The starting design is an antibody Fv that sits against helices and adjoining loops of a helix-turn-helix transcriptional regulator from Alphaproteobacteria.

Target: MPKVADTSEHERDLGKLGDAIRARRQALKVSQEALADAAGINRTHMGEVERGKRNISFMSIVKIATAMDAKASDIIAEAGL

Starting design: VH: EVQLVQSGAEVKKPGSSVKVSCKASGGIFKKQSISWVRQAPGQGLEWMGVIRLLLDVANYAQKFQGRVTITADESTSTAYMELSSLRSEDTAVYYCARTPSDGESRPGLEYWGQGTLVTVSS VL: NFMLTQPHSVSESPGKTVTISCTRSSGSITSNYIQWYQQRPGSAPTTVIYDYSYRPSGVPDRFSGSIDSSSNSASLTISGLKTEDEADYYCQSVDYSTMGYVFGGGTKLTVL

Co-folded model of the target and the binder:
Amino acid sequence: MPKVADTSEHERDLGKLGDAIRARRQALKVSQEALADAAGINRTHMGEVERGKRNISFMSIVKIATAMDAKASDIIAEAGL
Amino acid sequence: EVQLVQSGAEVKKPGSSVKVSCKASGGIFKKQSISWVRQAPGQGLEWMGVIRLLLDVANYAQKFQGRVTITADESTSTAYMELSSLRSEDTAVYYCARTPSDGESRPGLEYWGQGTLVTVSS
Amino acid sequence: NFMLTQPHSVSESPGKTVTISCTRSSGSITSNYIQWYQQRPGSAPTTVIYDYSYRPSGVPDRFSGSIDSSSNSASLTISGLKTEDEADYYCQSVDYSTMGYVFGGGTKLTVL
Repeated sequence: MPKVADTSEHERDLGKLGDAIRARRQALKVSQEALADAAGINRTHMGEVERGKRNISFMSIVKIATAMDAKASDIIAEAGL
Repeated sequence: EVQLVQSGAEVKKPGSSVKVSCKASGGIFKKQSISWVRQAPGQGLEWMGVIRLLLDVANYAQKFQGRVTITADESTSTAYMELSSLRSEDTAVYYCARTPSDGESRPGLEYWGQGTLVTVSS
Repeated sequence: NFMLTQPHSVSESPGKTVTISCTRSSGSITSNYIQWYQQRPGSAPTTVIYDYSYRPSGVPDRFSGSIDSSSNSASLTISGLKTEDEADYYCQSVDYSTMGYVFGGGTKLTVL
């Protein structure tokens, strides 16, 4: 059953995804710029993704995960999604 | 086909350093992650660290932090592991191993080198 | 940070089935994929199972992998045991807090 649209739910989900990406990047000890370059993602977008401020496409999630030697499913699971 | 060929066996004195090479063929080197895993006689596998070439970063197991340096030379498609301040307990076979990189994002070590015996003795 | 614990050794007769366990010390076994490697004496390890239960091409289907959330463990099962299966077996995972690899202590399989 669909709910009335609630942008705060989407913002929370994007925040969880951003947190999971940031946590892995920090464990790897790489900069946002290095991850963005490796993933082929715009450097400014990478910062926004990590802060949950960009509605990232599935293909971008795959690119970011691949750059980190991970499956997109692992990142999504860590985010609690 | 991916192959990892390592340098030959070495005998070292305590307190010295060893640098083992691992030449990769097949695949695109820049997209590879090369791990180093050692195995002391009669013991299990012990992960030492990895160089993640796409990210241009090396990550080390805490036990080896400060003693191990993992590098790569893209022009020769060769990874290196240098372990310093050697002790007798560092006697082991040292393996390099590759994680998948060609669109296969898996954490497993798919291809292994033949191993390099390093013996540390007086 | 977690450890993977395996029995030191297991043995079984040819034609029978053996199961090797890999128990995770903290956090859930479902959180981080498990790989299994076979290492014959004098040889480098080779992958027999990845991502809990998948076989690489060329690995016989008598090798299977599973997990059990209630015991917080993964298992490698080898049916129809052959003498050539005598080897050391290691489970492996990745600790995402450090992006480092974690190996189990290894299990020596003897085929009597």

Numbering is sequential along each chain. Binder residues are labelled VH or VL, and all others belong to the target. CDR-H2 lays aliphatic side chains against Val30, Leu35, Ala38 and Ala67, while VH Ser33 and VH Arg52 converge on Asp69. CDR-H3 reaches Thr66, and VL meets the charged Arg24, Lys71, Asp74 and Glu78. All structures and binding outcomes here are computer predictions, not measurements.

## Variant 1

VH S33H replaces a hydrogen-bond partner of Asp69, and VH V57F enlarges a side chain resting on Val30. The pair is computed to be unfavorable and is dropped. No reliable pose emerges, so crowding by the two rings is only a possible explanation.

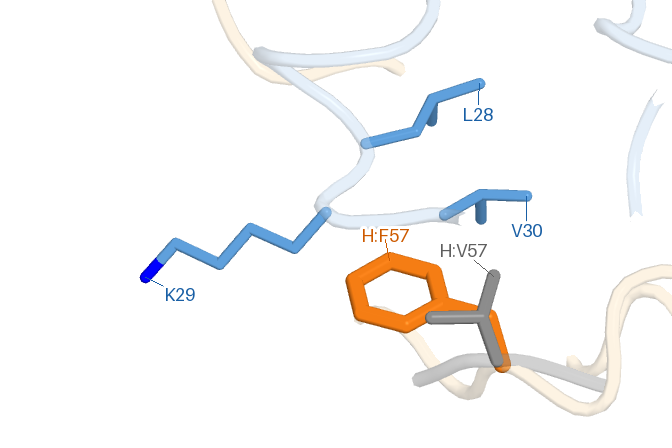
VH V57F is shown near target Leu28, Lys29 and Val30, with the old side chain gray, the new one orange and target residues blue. Only one of the repeated predictions is pictured each time, with dashes for its possible hydrogen bonds; the text follows the consensus of the predictions, so the two can differ.

## Variant 2

VH N59D alters an amide that hydrogen-bonds to the Leu28 backbone, while VH T99V changes a residue grazing Asp69. Relative to the starting design, this is computed to be unfavorable. The variant cannot be placed with confidence, but aspartate lacks asparagine's donor group and would presumably forfeit the backbone bond.

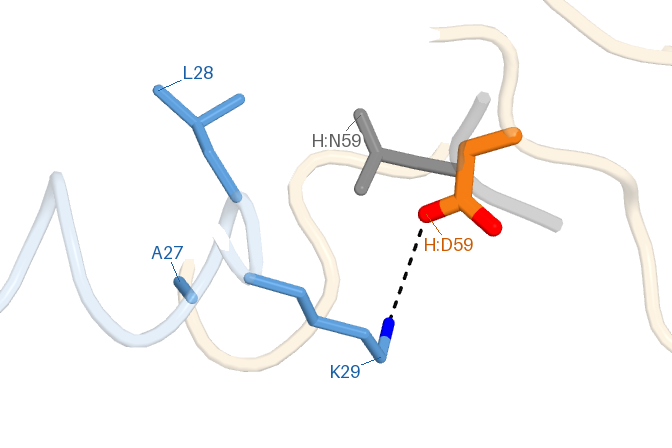
VH N59D is shown beside target Ala27, Leu28 and Lys29.

## Variant 3

VH L55F and VH V57I add bulk where the leucine touches Val30, Leu35, Ala38 and Ala67 and the valine touches Val30. The combination is computed to be unfavorable. Its geometry is uncertain, though this hydrophobic patch may have little spare room.

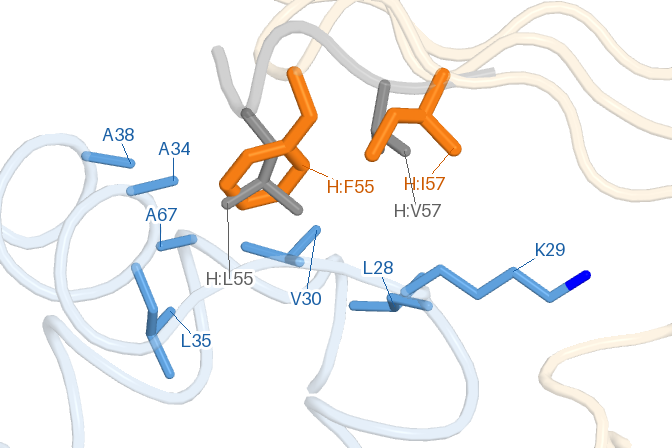
VH L55F and V57I appear with target residues including Val30, Leu35, Ala38 and Ala67.

## Variant 4

VH S105Q lengthens a hydrogen-bond partner of Thr66, and VL Y96E replaces a ring lying against Arg24 and Glu78. The result is computed to be neutral, so the starting design stays. VH Gln105 keeps the Thr66 bond and adds packing and a backbone hydrogen bond with Lys71. VL Glu96, however, brings negative charge close to Glu78, and VL Met99 loses Ala27. Gains and losses may cancel.

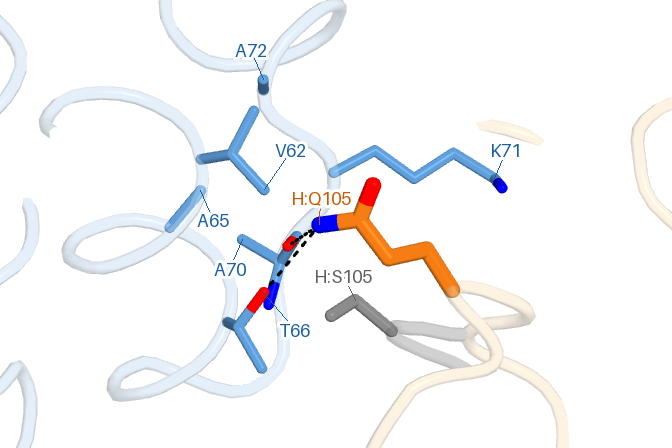
VH S105Q is shown among target residues including Thr66, Ala70 and Lys71.

## Variant 5

VH S33T adds a methyl group to the serine bonded to Asp69, and VH S105G removes the side chain bonded to Thr66. This pair is also computed to be neutral and is not kept. VH Thr33 retains the hydrogen bond and packs against Asp69, whereas VH Gly105 only brushes Asp69, Ala70 and Lys71, and VL Met99 leaves Arg24. The added packing perhaps offsets those losses.

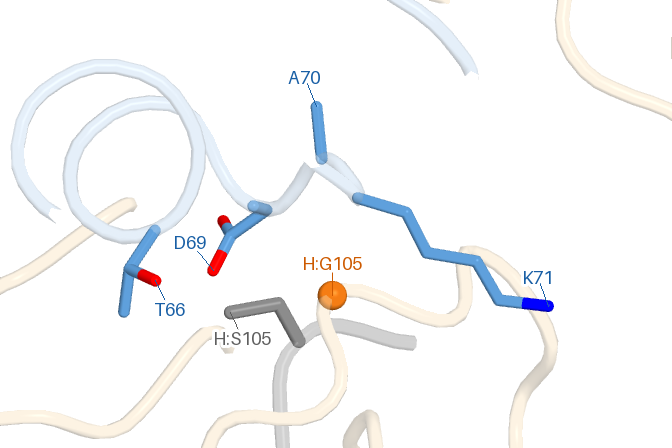
VH S105G is shown with target Thr66, Asp69, Ala70 and Lys71.

## Variant 6

VH R52K changes the residue that lies on Leu28 and forms a salt bridge with Asp69. VH L55M accompanies it, replacing the leucine on Val30, Leu35, Ala38 and Ala67. Together they are computed to be strongly unfavorable, and no dependable pose is found. Since charge and hydrophobicity are conserved, side-chain shape probably matters at one or both sites.

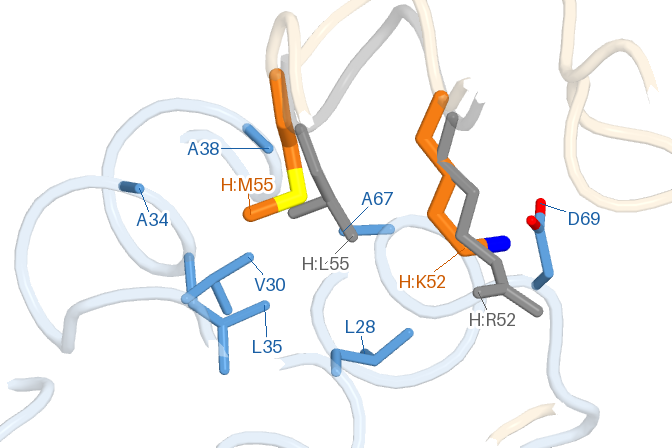
VH R52K and L55M are laid onto the earlier design's pose, near target Leu28, Val30, Leu35 and Asp69.

## Variant 7

VH S33T returns with VH S105P, again replacing the serines bonded to Asp69 and Thr66. The variant is computed to be favorable and becomes the running best, carrying both mutations forward. VH Thr33 bonds to and packs against Asp69, while VH Pro105 rests on Thr66, Asp69 and Ala70. VL Tyr33 trades packing for a hydrogen bond with Asp74. Variant 5 differs only in having glycine at VH 105, so proline makes the difference in this background, probably by supplying a compact surface and stiffening CDR-H3.

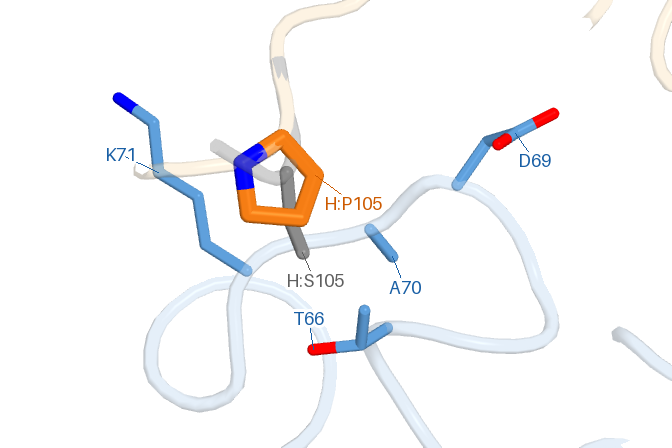
VH S105P appears beside target Thr66, Asp69, Ala70 and Lys71.

## Variant 8

VL D51W replaces the salt-bridge partner of Lys71, and VL T98L alters a residue that scarcely reaches Ala27. Against the new running best, the pair is computed to be strongly unfavorable. The binding geometry is unresolved, but exchanging a charge pair for a bulky indole is a plausible cause.

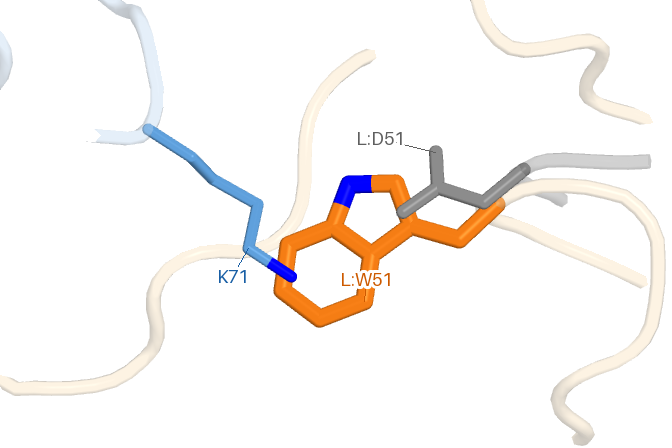
VL D51W is shown with target Lys71.

## Variant 9

VH I28T changes a residue with no consistent target contact, while VH L54P replaces a leucine on Ala38 and Ala67. The outcome is computed to be unfavorable. VH Pro54 merely grazes Ala38, and both the VH Arg52 salt bridge to Asp69 and the VL Tyr33 bond to Asp74 disappear. Proline may reshape CDR-H2 as well as shorten its reach.

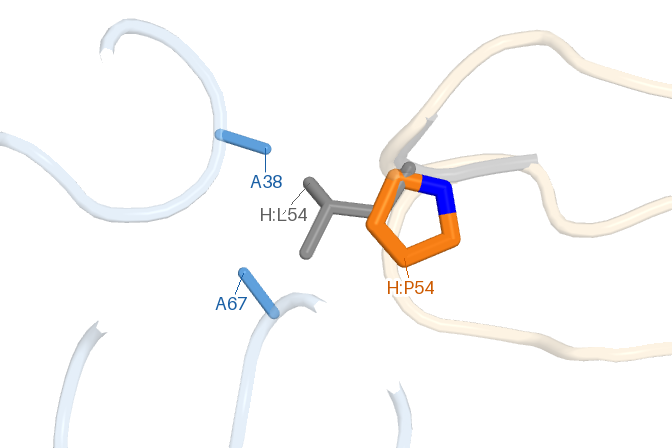
VH L54P is shown near target Ala38 and Ala67.

## Variant 10

VH T99L and VL T30S replace two threonines, neither in steady contact with the target in the running best. The change is computed to be favorable, and both mutations are kept. VH Leu99 now packs against Asp69, while VL Ser30 still has no lasting contact. Elsewhere, VL Tyr33 regains packing on Asp74 and VH Leu55 loses a contact with Leu28. The longer reach of VH Leu99 is the likelier explanation, although neither mutation is tested alone.

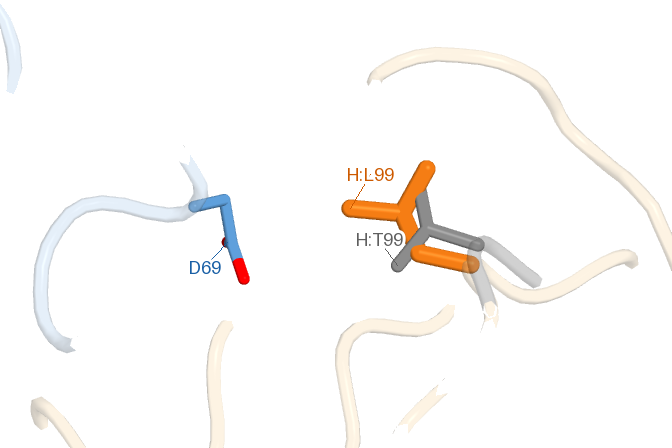
VH T99L is shown beside target Asp69.

## Variant 11

VH L99S and VH P105S put serines in place of the leucine on Asp69 and the proline on Thr66, Asp69 and Ala70. This is computed to be strongly unfavorable. VH Ser99 makes no stable contact, and VH Ser105 only skims Lys71. VH Glu104 also stops packing on Lys71, and VL Tyr33 loses its Asp74 bond. Small polar residues apparently leave CDR-H3 less well seated.

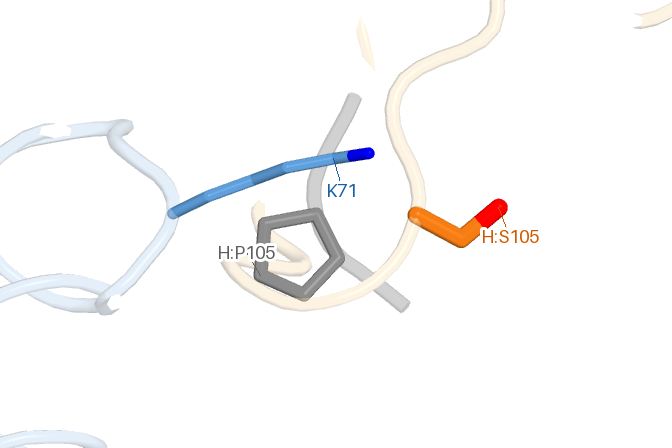
VH P105S is shown near target Lys71, with the old binder laid onto the new pose.

## Variant 12

VH T33H replaces a hydroxyl bonded to Asp69, and VL Y96R replaces the ring resting on Arg24. The mutations are computed to be unfavorable together. VH His33 hardly meets Asp69, while VL Arg96 forms a salt bridge with Glu78 but lies near the positive Arg24. VH Pro105 shifts from Thr66 to Lys71, which VH Glu104 releases. With variant 4, this suggests that either charge at VL 96 finds a repelling neighbor.

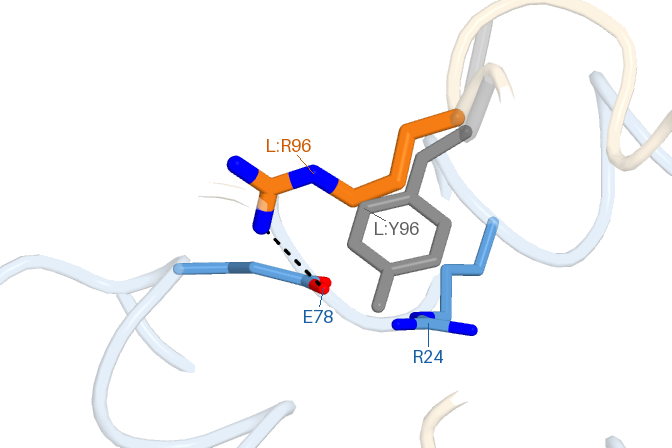
VL Y96R appears with target Arg24 and Glu78.

## Variant 13

VL Y33N shrinks a residue that packs against and hydrogen-bonds to Asp74, and VL G100V adds a side chain at a site without regular target contact. The pair is computed to be favorable and joins the running best. VL Asn33 keeps the hydrogen bond, VL Val100 gains no steady contact, and VH Glu104 loses its packing and salt bridge with Lys71. These contacts do not explain the improvement.

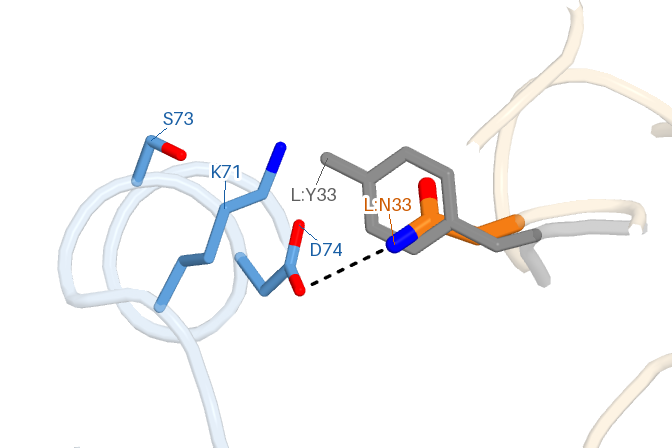
VL Y33N is shown near target Lys71, Ser73 and Asp74.

## Variant 14

VH N59D again changes the amide bonded to the Leu28 backbone, now alongside VL D51E, which lengthens the partner of Lys71. The variant is computed to be strongly unfavorable. VH Asp59 gains a salt bridge with Lys29 and VL Glu51 keeps one with Lys71, but the backbone bond is gone and VH Thr33 no longer packs on Asp69. An extra exposed charge pair may be poor compensation for a well-placed hydrogen bond.

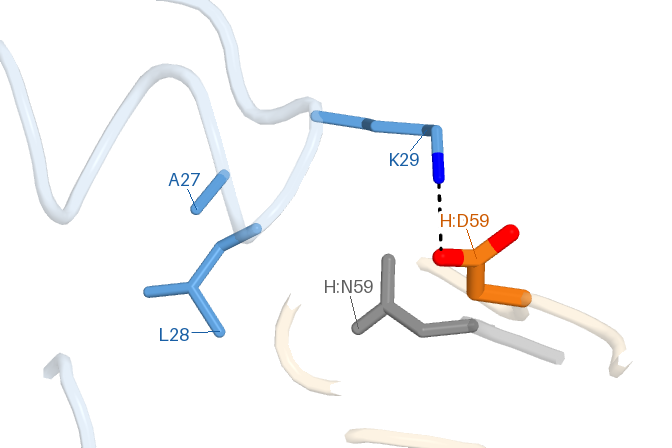
VH N59D appears with target Ala27, Leu28 and Lys29.

## Variant 15

VH L54I and VH L55V introduce beta-branched residues where the first leucine touches Ala38 and Ala67 and the second now touches Val30 and Leu35. The exchange is computed to be strongly unfavorable. VH Ile54 retains only Ala38, VH Val55 retains only Val30, and VH Pro105 loses Thr66 and Ala70. Leucine, branching farther from the backbone, seems better shaped to span this patch.

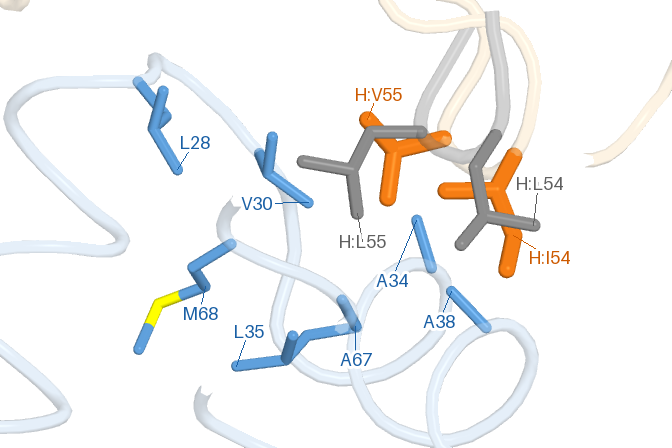
VH L54I and L55V are shown with target residues including Val30, Leu35, Ala38 and Ala67.

## Variant 16

VH P105L replaces the proline on Thr66 and Ala70, and VL N33I replaces the amide bonded to Asp74. The effect is computed to be strongly unfavorable. VH Leu105 packs against Thr66 alone, and VL Ile33, whose side chain cannot hydrogen-bond, just brushes Asp74. Either the lost ring constraint or the lost bond could be responsible.

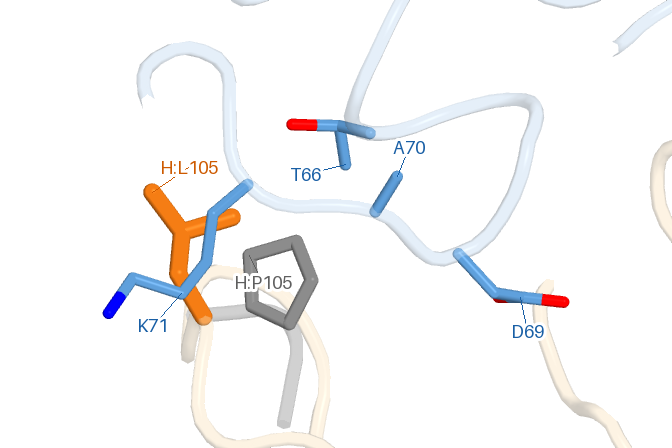
VH P105L is shown beside target Thr66, Asp69, Ala70 and Lys71.

## Variant 17

VH R52I removes the arginine that touches Leu28 and pairs with Asp69, while VH P105L again replaces the ring on Thr66 and Ala70. This too is computed to be strongly unfavorable. There is no trustworthy pose to inspect, but isoleucine cannot form the salt bridge, which likely contributes.

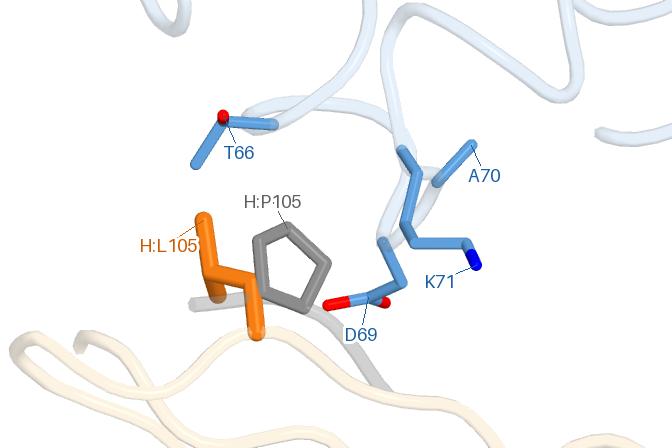
VH P105L is laid onto the earlier design's pose, near target Thr66, Asp69, Ala70 and Lys71.

## Variant 18

VH L54F enlarges the leucine on Ala38 and Ala67, and VH P105Q puts a flexible polar residue in place of the proline on Thr66 and Ala70. The pair is computed to be strongly unfavorable. VH Phe54 still touches both alanines, and VH Gln105 bonds to Thr66 and lies against Lys71. The contacts alone do not account for so large a drop, though a looser CDR-H3 or an awkward aromatic fit might.

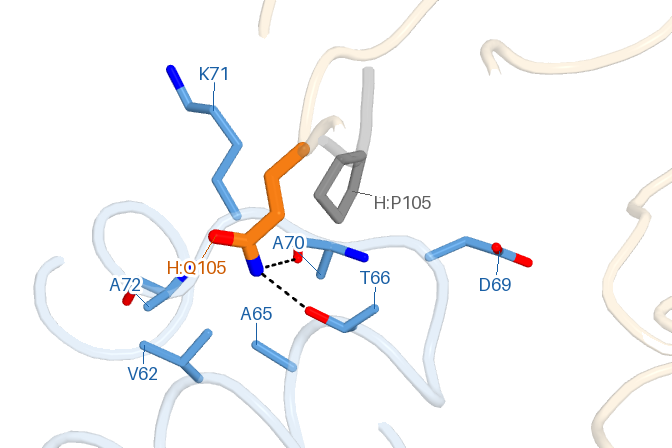
VH P105Q appears among target residues including Thr66, Ala70 and Lys71.

## The final design

The overall best is variant 13, which carries VH S33T, T99L and S105P with VL T30S, Y33N and G100V. It is computed to be far more favorable than the starting design, and its interface is predicted with moderate confidence.

Final design: VH: EVQLVQSGAEVKKPGSSVKVSCKASGGIFKKQTISWVRQAPGQGLEWMGVIRLLLDVANYAQKFQGRVTITADESTSTAYMELSSLRSEDTAVYYCARLPSDGEPRPGLEYWGQGTLVTVSS VL: NFMLTQPHSVSESPGKTVTISCTRSSGSISSNNIQWYQQRPGSAPTTVIYDYSYRPSGVPDRFSGSIDSSSNSASLTISGLKTEDEADYYCQSVDYSTMVYVFGGGTKLTVL

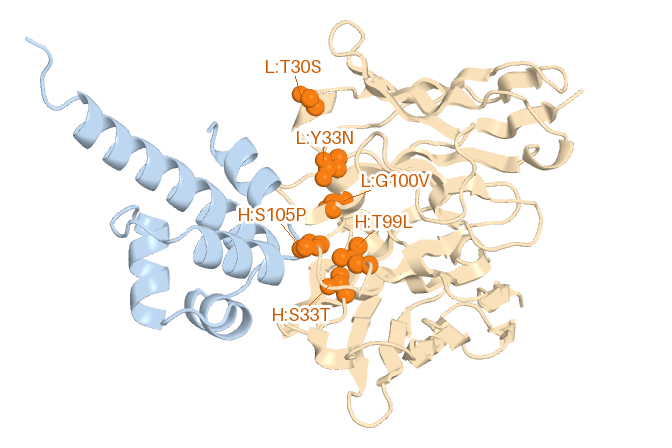
The final complex is shown with the target pale blue, the binder pale orange and side chains that differ from the start as orange spheres.

Because mutations come in pairs, most preferences at single positions remain inferences. On the hydrophobic patch of Val30, Leu35, Ala38 and Ala67, the predictions favor leucines at VH 54 and VH 55, supported by VH Val57. Around Asp69, they favor a salt bridge from VH Arg52, a small hydroxyl-bearing residue at VH 33 and nonpolar packing from VH Leu99. Next to these, a compact, rigid proline at VH 105 suits Thr66 and Ala70.

The favored polar contacts are an amide at VH 59 for the Leu28 backbone, a hydrogen-bond donor such as asparagine at VL 33 for Asp74, and aspartate at VL 51 for Lys71. Uncharged VL Tyr96 lies against both Arg24 and Glu78, while VL Met99, which is never varied, covers Ala27 and Leu28.

The predictions argue against aromatic bulk on the hydrophobic patch, beta-branching or proline in place of its leucines, histidine at VH 33 and aspartate at VH 59, and they show no benefit from charge at VL 96. Above all, they favor preserving close fit and existing hydrogen bonds over adding salt bridges at their expense.